# Editing a nanobody against ribosomal protein uS8

The target is small ribosomal subunit protein uS8 from the Parcubacteria group: MTDPIRDMFTRIRNAQAVSKKTVTLPFSKFKWQILKVLKDEHYVEEFIRRGRKNKKFIEVVLGYDEESRPRISSIEPMSKQSRRMYWGVADMRPARSGMGIYVVSTSKGVMSSYVAKKMNVGGEVICEIW

The starting binder is this nanobody, numbered sequentially along its chain: QVQLVETGGGLVQAGGSLRLSCVASGGTFKIIPMGWFRQAPGKERDFVAGIRWSGGYTYYQDSVKGRFTISRDNAKNTVYLQMNSLKPEDTAVYYCKARVLLLDKGGSALEVWGRGTLVTVSS

A model of the two together, with the target as the first chain:
Amino acid sequence: MTDPIRDMFTRIRNAQAVSKKTVTLPFSKFKWQILKVLKDEHYVEEFIRRGRKNKKFIEVVLGYDEESRPRISSIEPMSKQSRRMYWGVADMRPARSGMGIYVVSTSKGVMSSYVAKKMNVGGEVICEIW
Amino acid sequence: QVQLVETGGGLVQAGGSLRLSCVASGGTFKIIPMGWFRQAPGKERDFVAGIRWSGGYTYYQDSVKGRFTISRDNAKNTVYLQMNSLKPEDTAVYYCKARVLLLDKGGSALEVWGRGTLVTVSS
């Protein structure tokens, strides 16, 4: 496993496939920043730091609708270790015809592509989620 | 619970105009984005225009840009599609779609489609 962000997306997808209420991830500041965007856009219900100072985890609370369908239909990595994907402000565009988002890592923080365009900043496109 | 109802479709001659409306109702919810899709006979359902409720950011399919305008009325949970300079290739069933956060259901989210409204543009 050479890409911890791709690992996080895989763990979330696998947890949703079996309707788990939570999924546990090794902690990192970057994962935390991505999860804040996912919570703000209502793809996850909550995320909580757990564990001790020398072994920290993130517990992600997943969301489902009344028919037990998951809130996340797709998470696709956009930027890879072998090929980073960067967008300037002019490149920011709607994900999945406006029903999804791109998560972008910018100099002003990790945010959705809509927030990045509003703040007039570009960055690395981490994933498309819908 | 949450339902989208389109109105405003009909028959119009080429070069004419129509205004579509889509009202979201049923329960307590927050709209995240809302938009319009269309399906011509024998074709797949295609994106037309959309609006993000927060910030009002709009976006359009290239073929309708400059001719169609999407707008909203926050108080009425309504999105509009003003369609000008209509062409026969705009003939389709127009569907409204939204992603909503259900505030009375612990913050669950879902995507909802309307039933559609037929627009026919005659030459």

All structures here are computed, and every verdict on binding comes from a predicted score for the interface, not from a measurement.

## CDR2 and CDR3 against the target's helices and loops

What does Y57H + G107M do? The binder's Tyr57, in CDR2, rests on the target's helical Tyr114 and Lys117, while the backbone of Gly107, in CDR3, hydrogen-bonds to target Arg71. The mutant is a far poorer predicted binder than the starting design. It has no reliable placement on the target, so neither edit can be singled out.

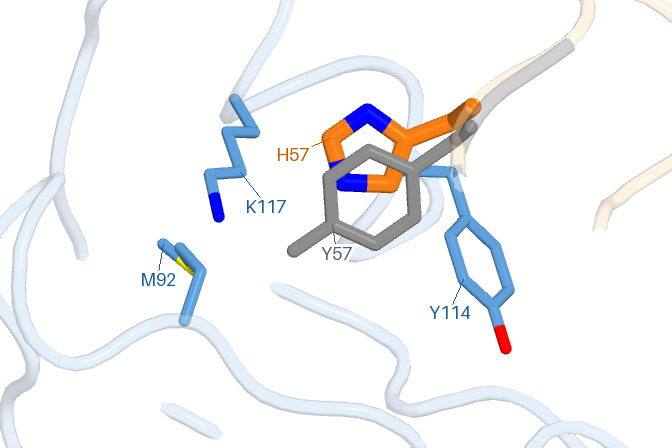
Y57H near target Met92, Tyr114 and Lys117, with the old side chain in gray, the new one in orange and target residues in blue. Here and below, any dashes link polar atoms that lie close in one sampled model; the description keeps to bonds found in a majority of the models.

How about R52H + K97I + A98L + G107N? The binder's Arg52 forms a salt bridge with target Glu41, hydrogen-bonds to the Gly98 backbone and leans on Tyr114. Its Lys97 lies against target Met99 near the like-charged Arg96, Ala98 grazes Met99, and Gly107 bonds to Arg71. By the score, this mutant is greatly inferior. Its position is uncertain, but histidine probably lacks the reach and steady charge to replace arginine.

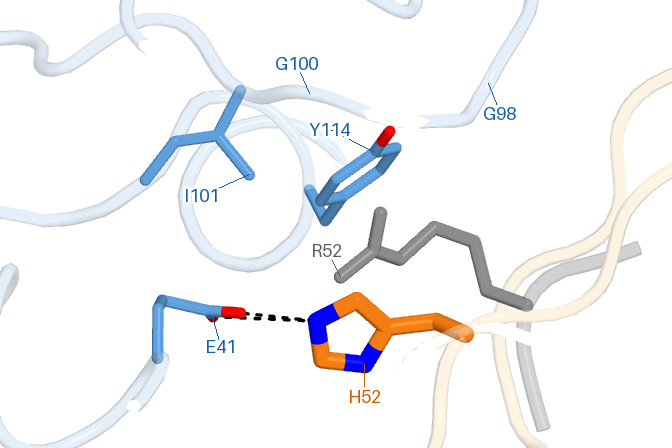
R52H with target Glu41, Gly98, Gly100, Ile101 and Tyr114.

Where does G35L + Y57P + L101I + G107K lead? The binder's Gly35 only skims target Met99, and Leu101 sits against target His42. Tyr57 and Gly107 make the contacts already described. The result is a much poorer predicted binder, with no dependable pose. Proline could distort CDR2, or leucine could crowd the space that Gly35 leaves.

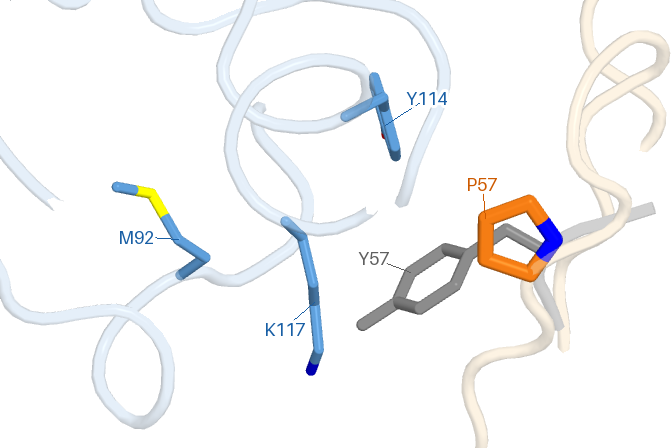
Y57P near target Met92, Tyr114 and Lys117, with the mutant laid onto the earlier design's pose.

What comes of R99K + A109L? In CDR3, Arg99 hydrogen-bonds to the backbone of target Glu41 and His42 and presses on Tyr43. Ala109 hardly reaches target Asp65 and Arg71. This mutant is far superior by the score and becomes the best design so far.

Lys99 now hydrogen-bonds to target Tyr43 and the Met99 backbone, and also lies against Met99. Leu109 covers target His42, Tyr43 and Arg71. Elsewhere, binder Glu111 gains contact with Met99, although binder Lys65 comes near the target's like-charged Lys117. Leucine plausibly fills space that alanine leaves empty while lysine finds new partners, but the credit cannot be divided.

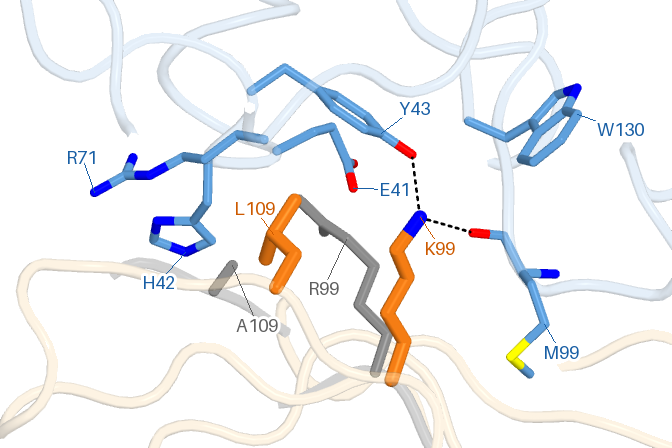
R99K and A109L among target Glu41, His42, Tyr43, Arg71, Met99 and Trp130.

What happens with I32T + K99L + D104E + L109M? The binder's Ile32 touches target His42 and Asp104 brushes target Glu66, while Lys99 and Leu109 hold their new contacts around Tyr43. The mutant scores as far inferior to the best design so far. No trustworthy complex emerges, and one possible cause is that leucine cannot make Lys99's side-chain hydrogen bonds.

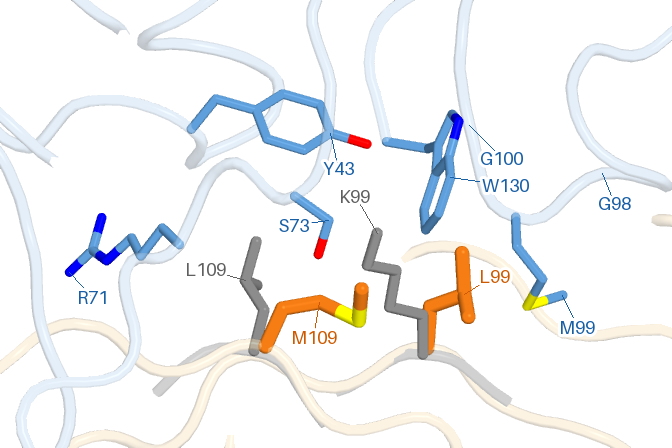
K99L and L109M near target Tyr43, Arg71 and Met99, with the mutant laid onto the earlier design's pose.

## The two flanks, at target Tyr114 and Glu66

How does G55I + K105R fare? Gly55 in CDR2 has no lasting contact, and Lys105 in CDR3 lies against target Glu66. The pair gives a better predicted binder, which takes over as the best design so far.

Ile55 settles on target Tyr114, with its backbone hydrogen-bonded to Lys118, and Arg105 adds a salt bridge to Glu66. Binder Tyr57 trades target Val115 for Lys117, while binder Tyr59 loses its Tyr114 contact and its hydrogen bond to Gly98. The added nonpolar cover on the helix may outweigh those losses, perhaps helped by the charge pair.

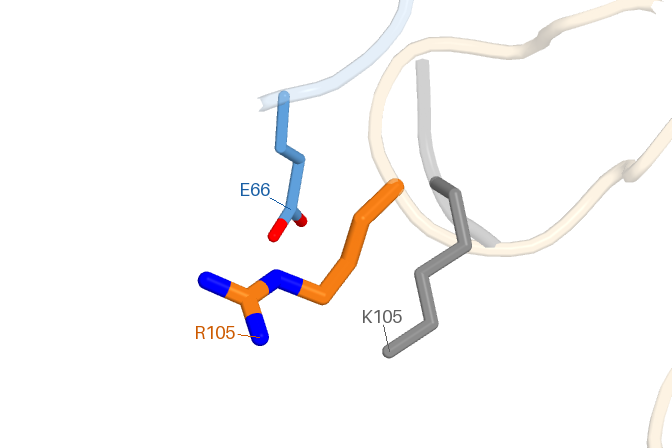
K105R beside target Glu66.

What is the effect of R52K + K97Y + L101N + L109I? The binder's Arg52 links target Glu41, Gly98 and Tyr114. Its Lys97 touches Met99, Leu101 touches His42, and Leu109 spans His42, Tyr43 and Arg71. Predicted binding is far poorer, and the mutant finds no convincing pose. Lysine keeps the charge at 52 but lacks arginine's flat, multiply bonding tip, which may matter, though the other edits could be responsible.

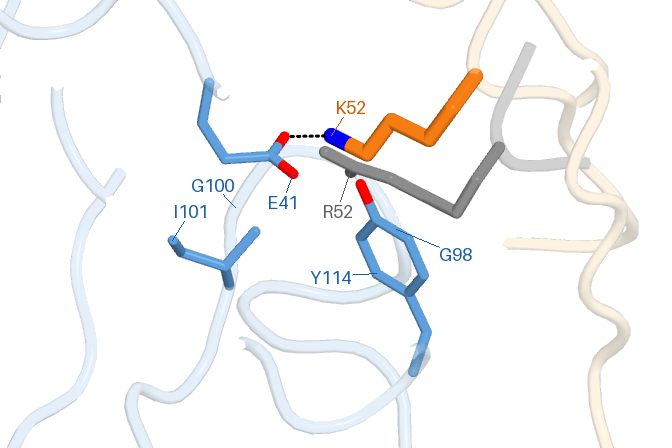
R52K with target Glu41, Gly98, Gly100, Ile101 and Tyr114.

And I55G + Y57F + K99R + L109G? The binder's Ile55 and Tyr57 lie on the helix at target Tyr114 and Lys118, Lys99 bonds to Tyr43 and Met99, and Leu109 covers His42, Tyr43 and Arg71. The score rates this mutant far inferior. Its placement is unresolved, but it undoes earlier edits at 55 and 99 and strips the side chain from 109, so lost packing is a reasonable guess.

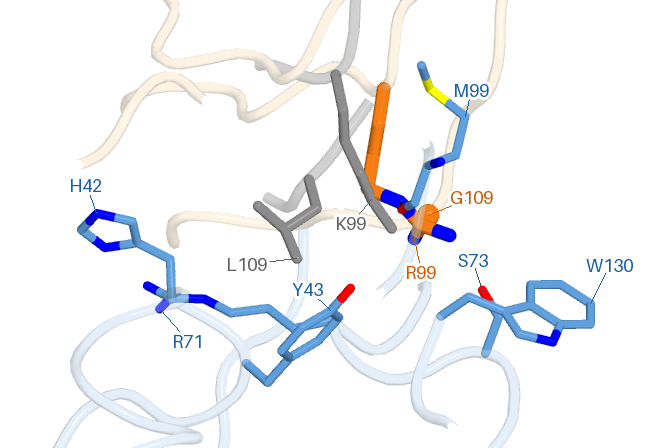
K99R and L109G near target His42, Tyr43, Arg71, Ser73, Met99 and Trp130.

## CDR1 and the tip of CDR3

Does P33A + G106R change the picture? Pro33 in CDR1 sits on target Gly98 and Met99, and Gly106 in CDR3 just skirts target Glu45 and Tyr64. The mutant is about level by the score and is not kept. Ala33 makes only glancing contact, as does Arg106 with target Glu45, Tyr64 and Arg71, while binder Tyr59 picks up target Ser97. The small gains and losses may simply cancel.

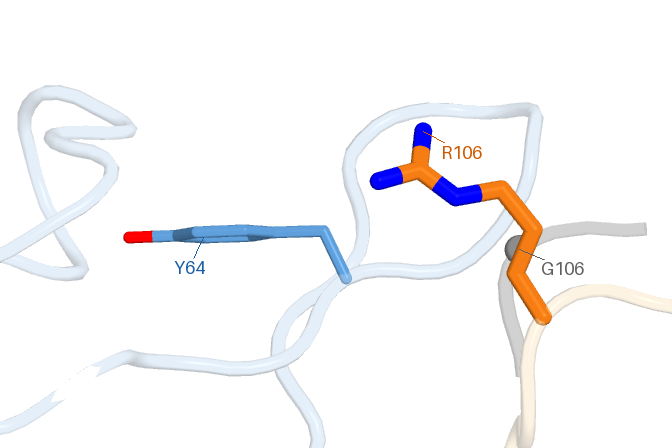
G106R beside target Tyr64.

What follows from P33M + R52I + Y59S + L101Y? The binder's Pro33, Arg52 and Tyr59 all meet target Gly98, with Arg52 also paired to Glu41 and Tyr59 resting on Pro94. Leu101 touches target His42. This is a much poorer predicted binder, and it cannot be placed with confidence. Removing both a salt bridge and an aromatic ring from CDR2 is a likely cause.

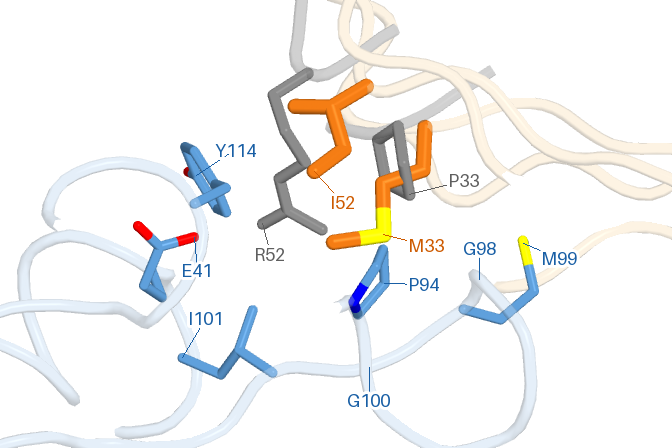
R52I and P33M near target Glu41, Pro94, Gly98, Met99 and Tyr114.

What does P33A + L101Y + G106R + G107P yield? The binder's Pro33 rests on target Gly98 and Met99 and Leu101 on His42, while Gly106 and Gly107 hover near Tyr64. The mutant is superior by the score, and its edits all pass into the new best design so far.

Tyr101 keeps the His42 contact, and Arg106 now lies on target Tyr64 and Asp65. Ala33 and Pro107 touch only lightly, binder Ile32 leaves His42, and Leu109 leaves Arg71. Since P33A + G106R alone makes little difference, the gain seems to need Tyr101, Pro107 or both. Proline may stiffen the loop and position Arg106.

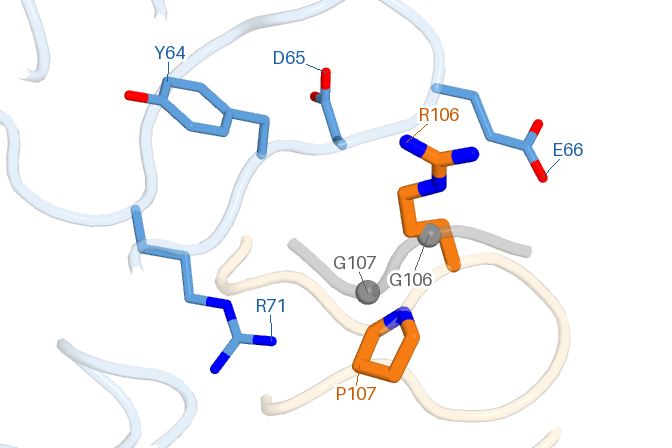
G106R and G107P near target Tyr64, Asp65, Glu66 and Arg71.

## Around target Glu41, His42 and the acidic loop

What becomes of the complex with R52L + Y101T? The binder's Arg52 ties target Glu41 to Gly98 and Tyr114, and Tyr101 rests on His42. The mutant is a far poorer predicted binder and docks differently. Leu52 ends up on target Glu45 and Val61, and Thr101 hydrogen-bonds to Glu66. The shift suggests that the replaced side chains help set the binder's orientation.

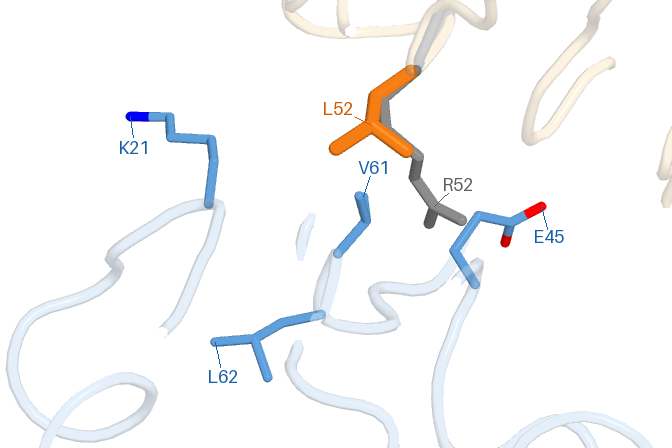
R52L near target Lys21, Glu45, Val61 and Leu62, with the old binder laid onto the new pose.

How does A98S + R105L compare? The binder's Ala98 grazes target Met99, and Arg105 forms a salt bridge with target Glu66. The score finds the designs about equal, so the best design so far stands. Ser98 stays marginal and Leu105 scarcely reaches Glu66, but binder Arg106 moves against that glutamate. The salt bridge appears dispensable, at least with another arginine next door.

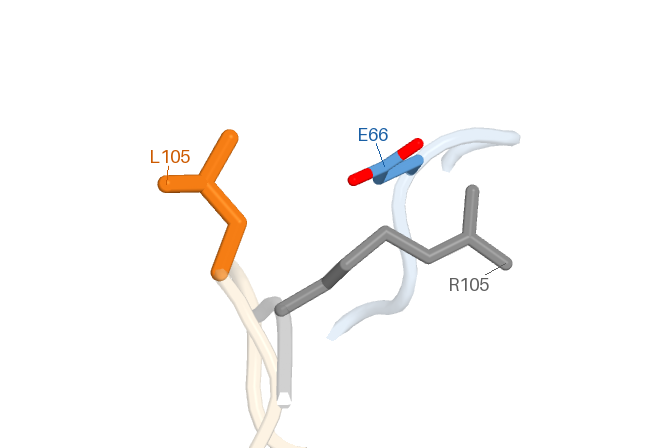
R105L beside target Glu66.

What about Y101G + R106S? The binder's Tyr101 covers target His42, and Arg106 stretches along Tyr64 and Asp65. The mutant is inferior by the score. Gly101 has no stable contact, although binder Ile32 returns to His42. Ser106 touches target Glu66 and hydrogen-bonds to its backbone, while Arg105 stops packing there. The small replacements probably leave too much surface uncovered.

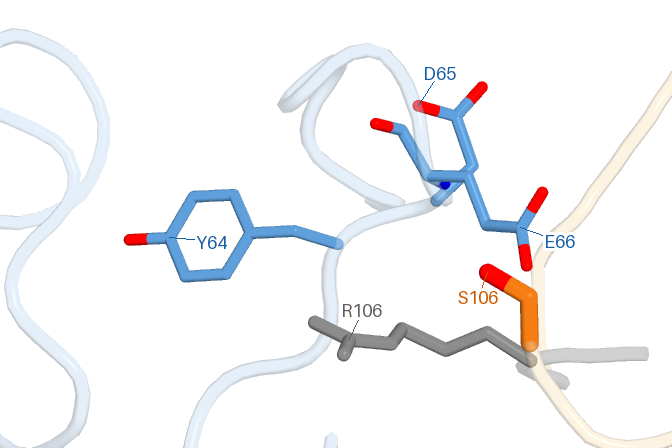
R106S near target Tyr64, Asp65 and Glu66.

Where does Y101N + P107W land? The binder's Tyr101 lies on target His42, and Pro107 sits lightly by Tyr64 and Arg71. This makes a poorer predicted binder. Asn101 still meets His42 and Trp107 presses on target Glu45 and Arg71, but binder Ser108 loses Asp65. The new packing may not repay a smaller cover on His42 or a looser loop.

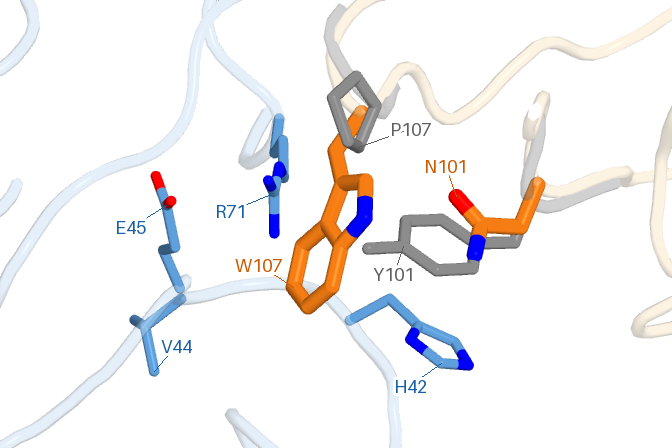
P107W and Y101N near target His42, Val44, Glu45 and Arg71.

## CDR2 along the Tyr114 helix

What does R52Y + I55W bring? The binder's Arg52 engages target Glu41, Gly98 and Tyr114, and Ile55 meets Tyr114 and Lys118. By the score, the mutant is inferior. Tyr52 hydrogen-bonds to Glu41 and keeps Tyr114, but gives up the salt bridge and the Gly98 bond, while Trp55 touches only Lys118. Binder Lys99 loses its Tyr43 bond and Met99 packing, and Arg106 replaces Arg105 against Glu66. A neutral ring seems to do only part of arginine's job.

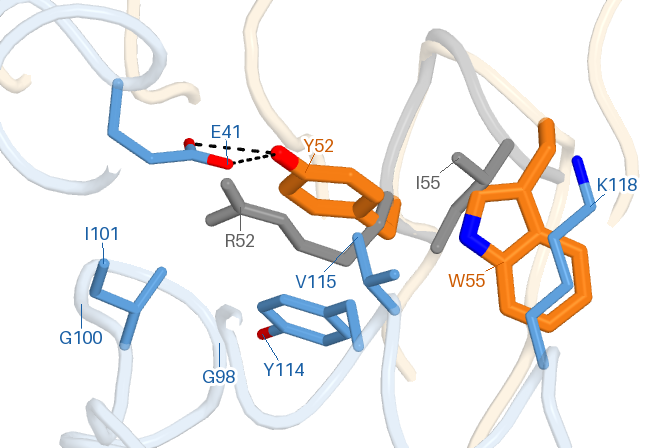
R52Y and I55W near target Glu41, Gly98, Tyr114, Val115 and Lys118.

How does Y57N + R106K turn out? The binder's Tyr57 lies on target Tyr114 and Lys117, and Arg106 on Tyr64 and Asp65. Predicted binding is essentially unchanged, and the edits are not carried forward. Asn57 touches Tyr114 and hydrogen-bonds to its backbone, while Lys106 shifts to Glu66. Binder Ala33, Arg52 and Ile55 gain contacts with target Met99, Gly100 and Lys118 respectively, which may offset the missing ring.

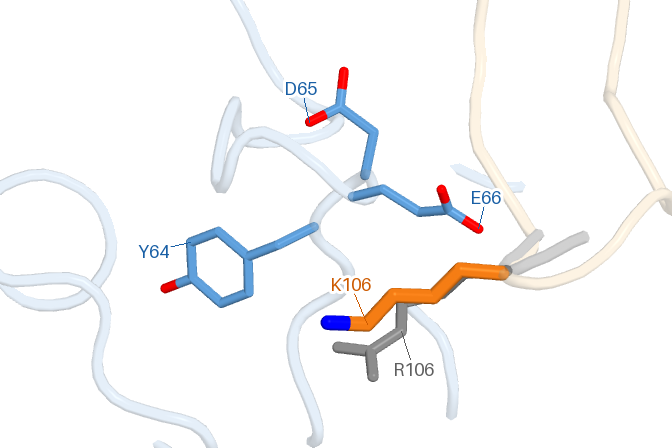
R106K near target Tyr64, Asp65 and Glu66.

## What this surface asks of a binder

The best design overall carries P33A + G55I + R99K + L101Y + K105R + G106R + G107P + A109L and is a far better predicted binder than the start, with a confidently modelled interface. Its sequence is: QVQLVETGGGLVQAGGSLRLSCVASGGTFKIIAMGWFRQAPGKERDFVAGIRWSIGYTYYQDSVKGRFTISRDNAKNTVYLQMNSLKPEDTAVYYCKAKVYLLDRRPSLLEVWGRGTLVTVSS

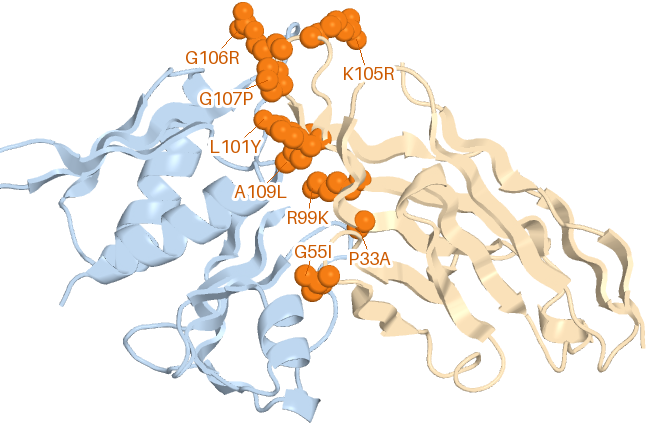
The whole final complex, with the target in pale blue, the binder in pale orange and side chains that differ from the start as orange spheres.

The predictions favor arginine at binder position 52, joining target Glu41, Gly98 and Tyr114. Every mutant that replaces it scores lower, though each carries other edits too. They also favor Lys99 bonding to target Tyr43 and Met99, Leu109 covering His42 and Tyr43, a large side chain such as Tyr101 on His42, and nonpolar Ile55 on Tyr114.

The target's loop from Pro94 to Met99 is held by binder Phe37, Phe47, Tyr59 and Lys97, with Glu111 pairing with target Arg96. The flanks look more forgiving: binder position 57 accepts tyrosine or asparagine, and a long, positive side chain at 106 suits the acidic Asp65 and Glu66, with the charge at 105 apparently optional.

The predictions argue against replacing Arg52, disturbing Lys99 and Leu109, or shrinking position 101. At 107 they favor proline or glycine over longer side chains. Since the edits come in groups, each of these preferences remains an inference.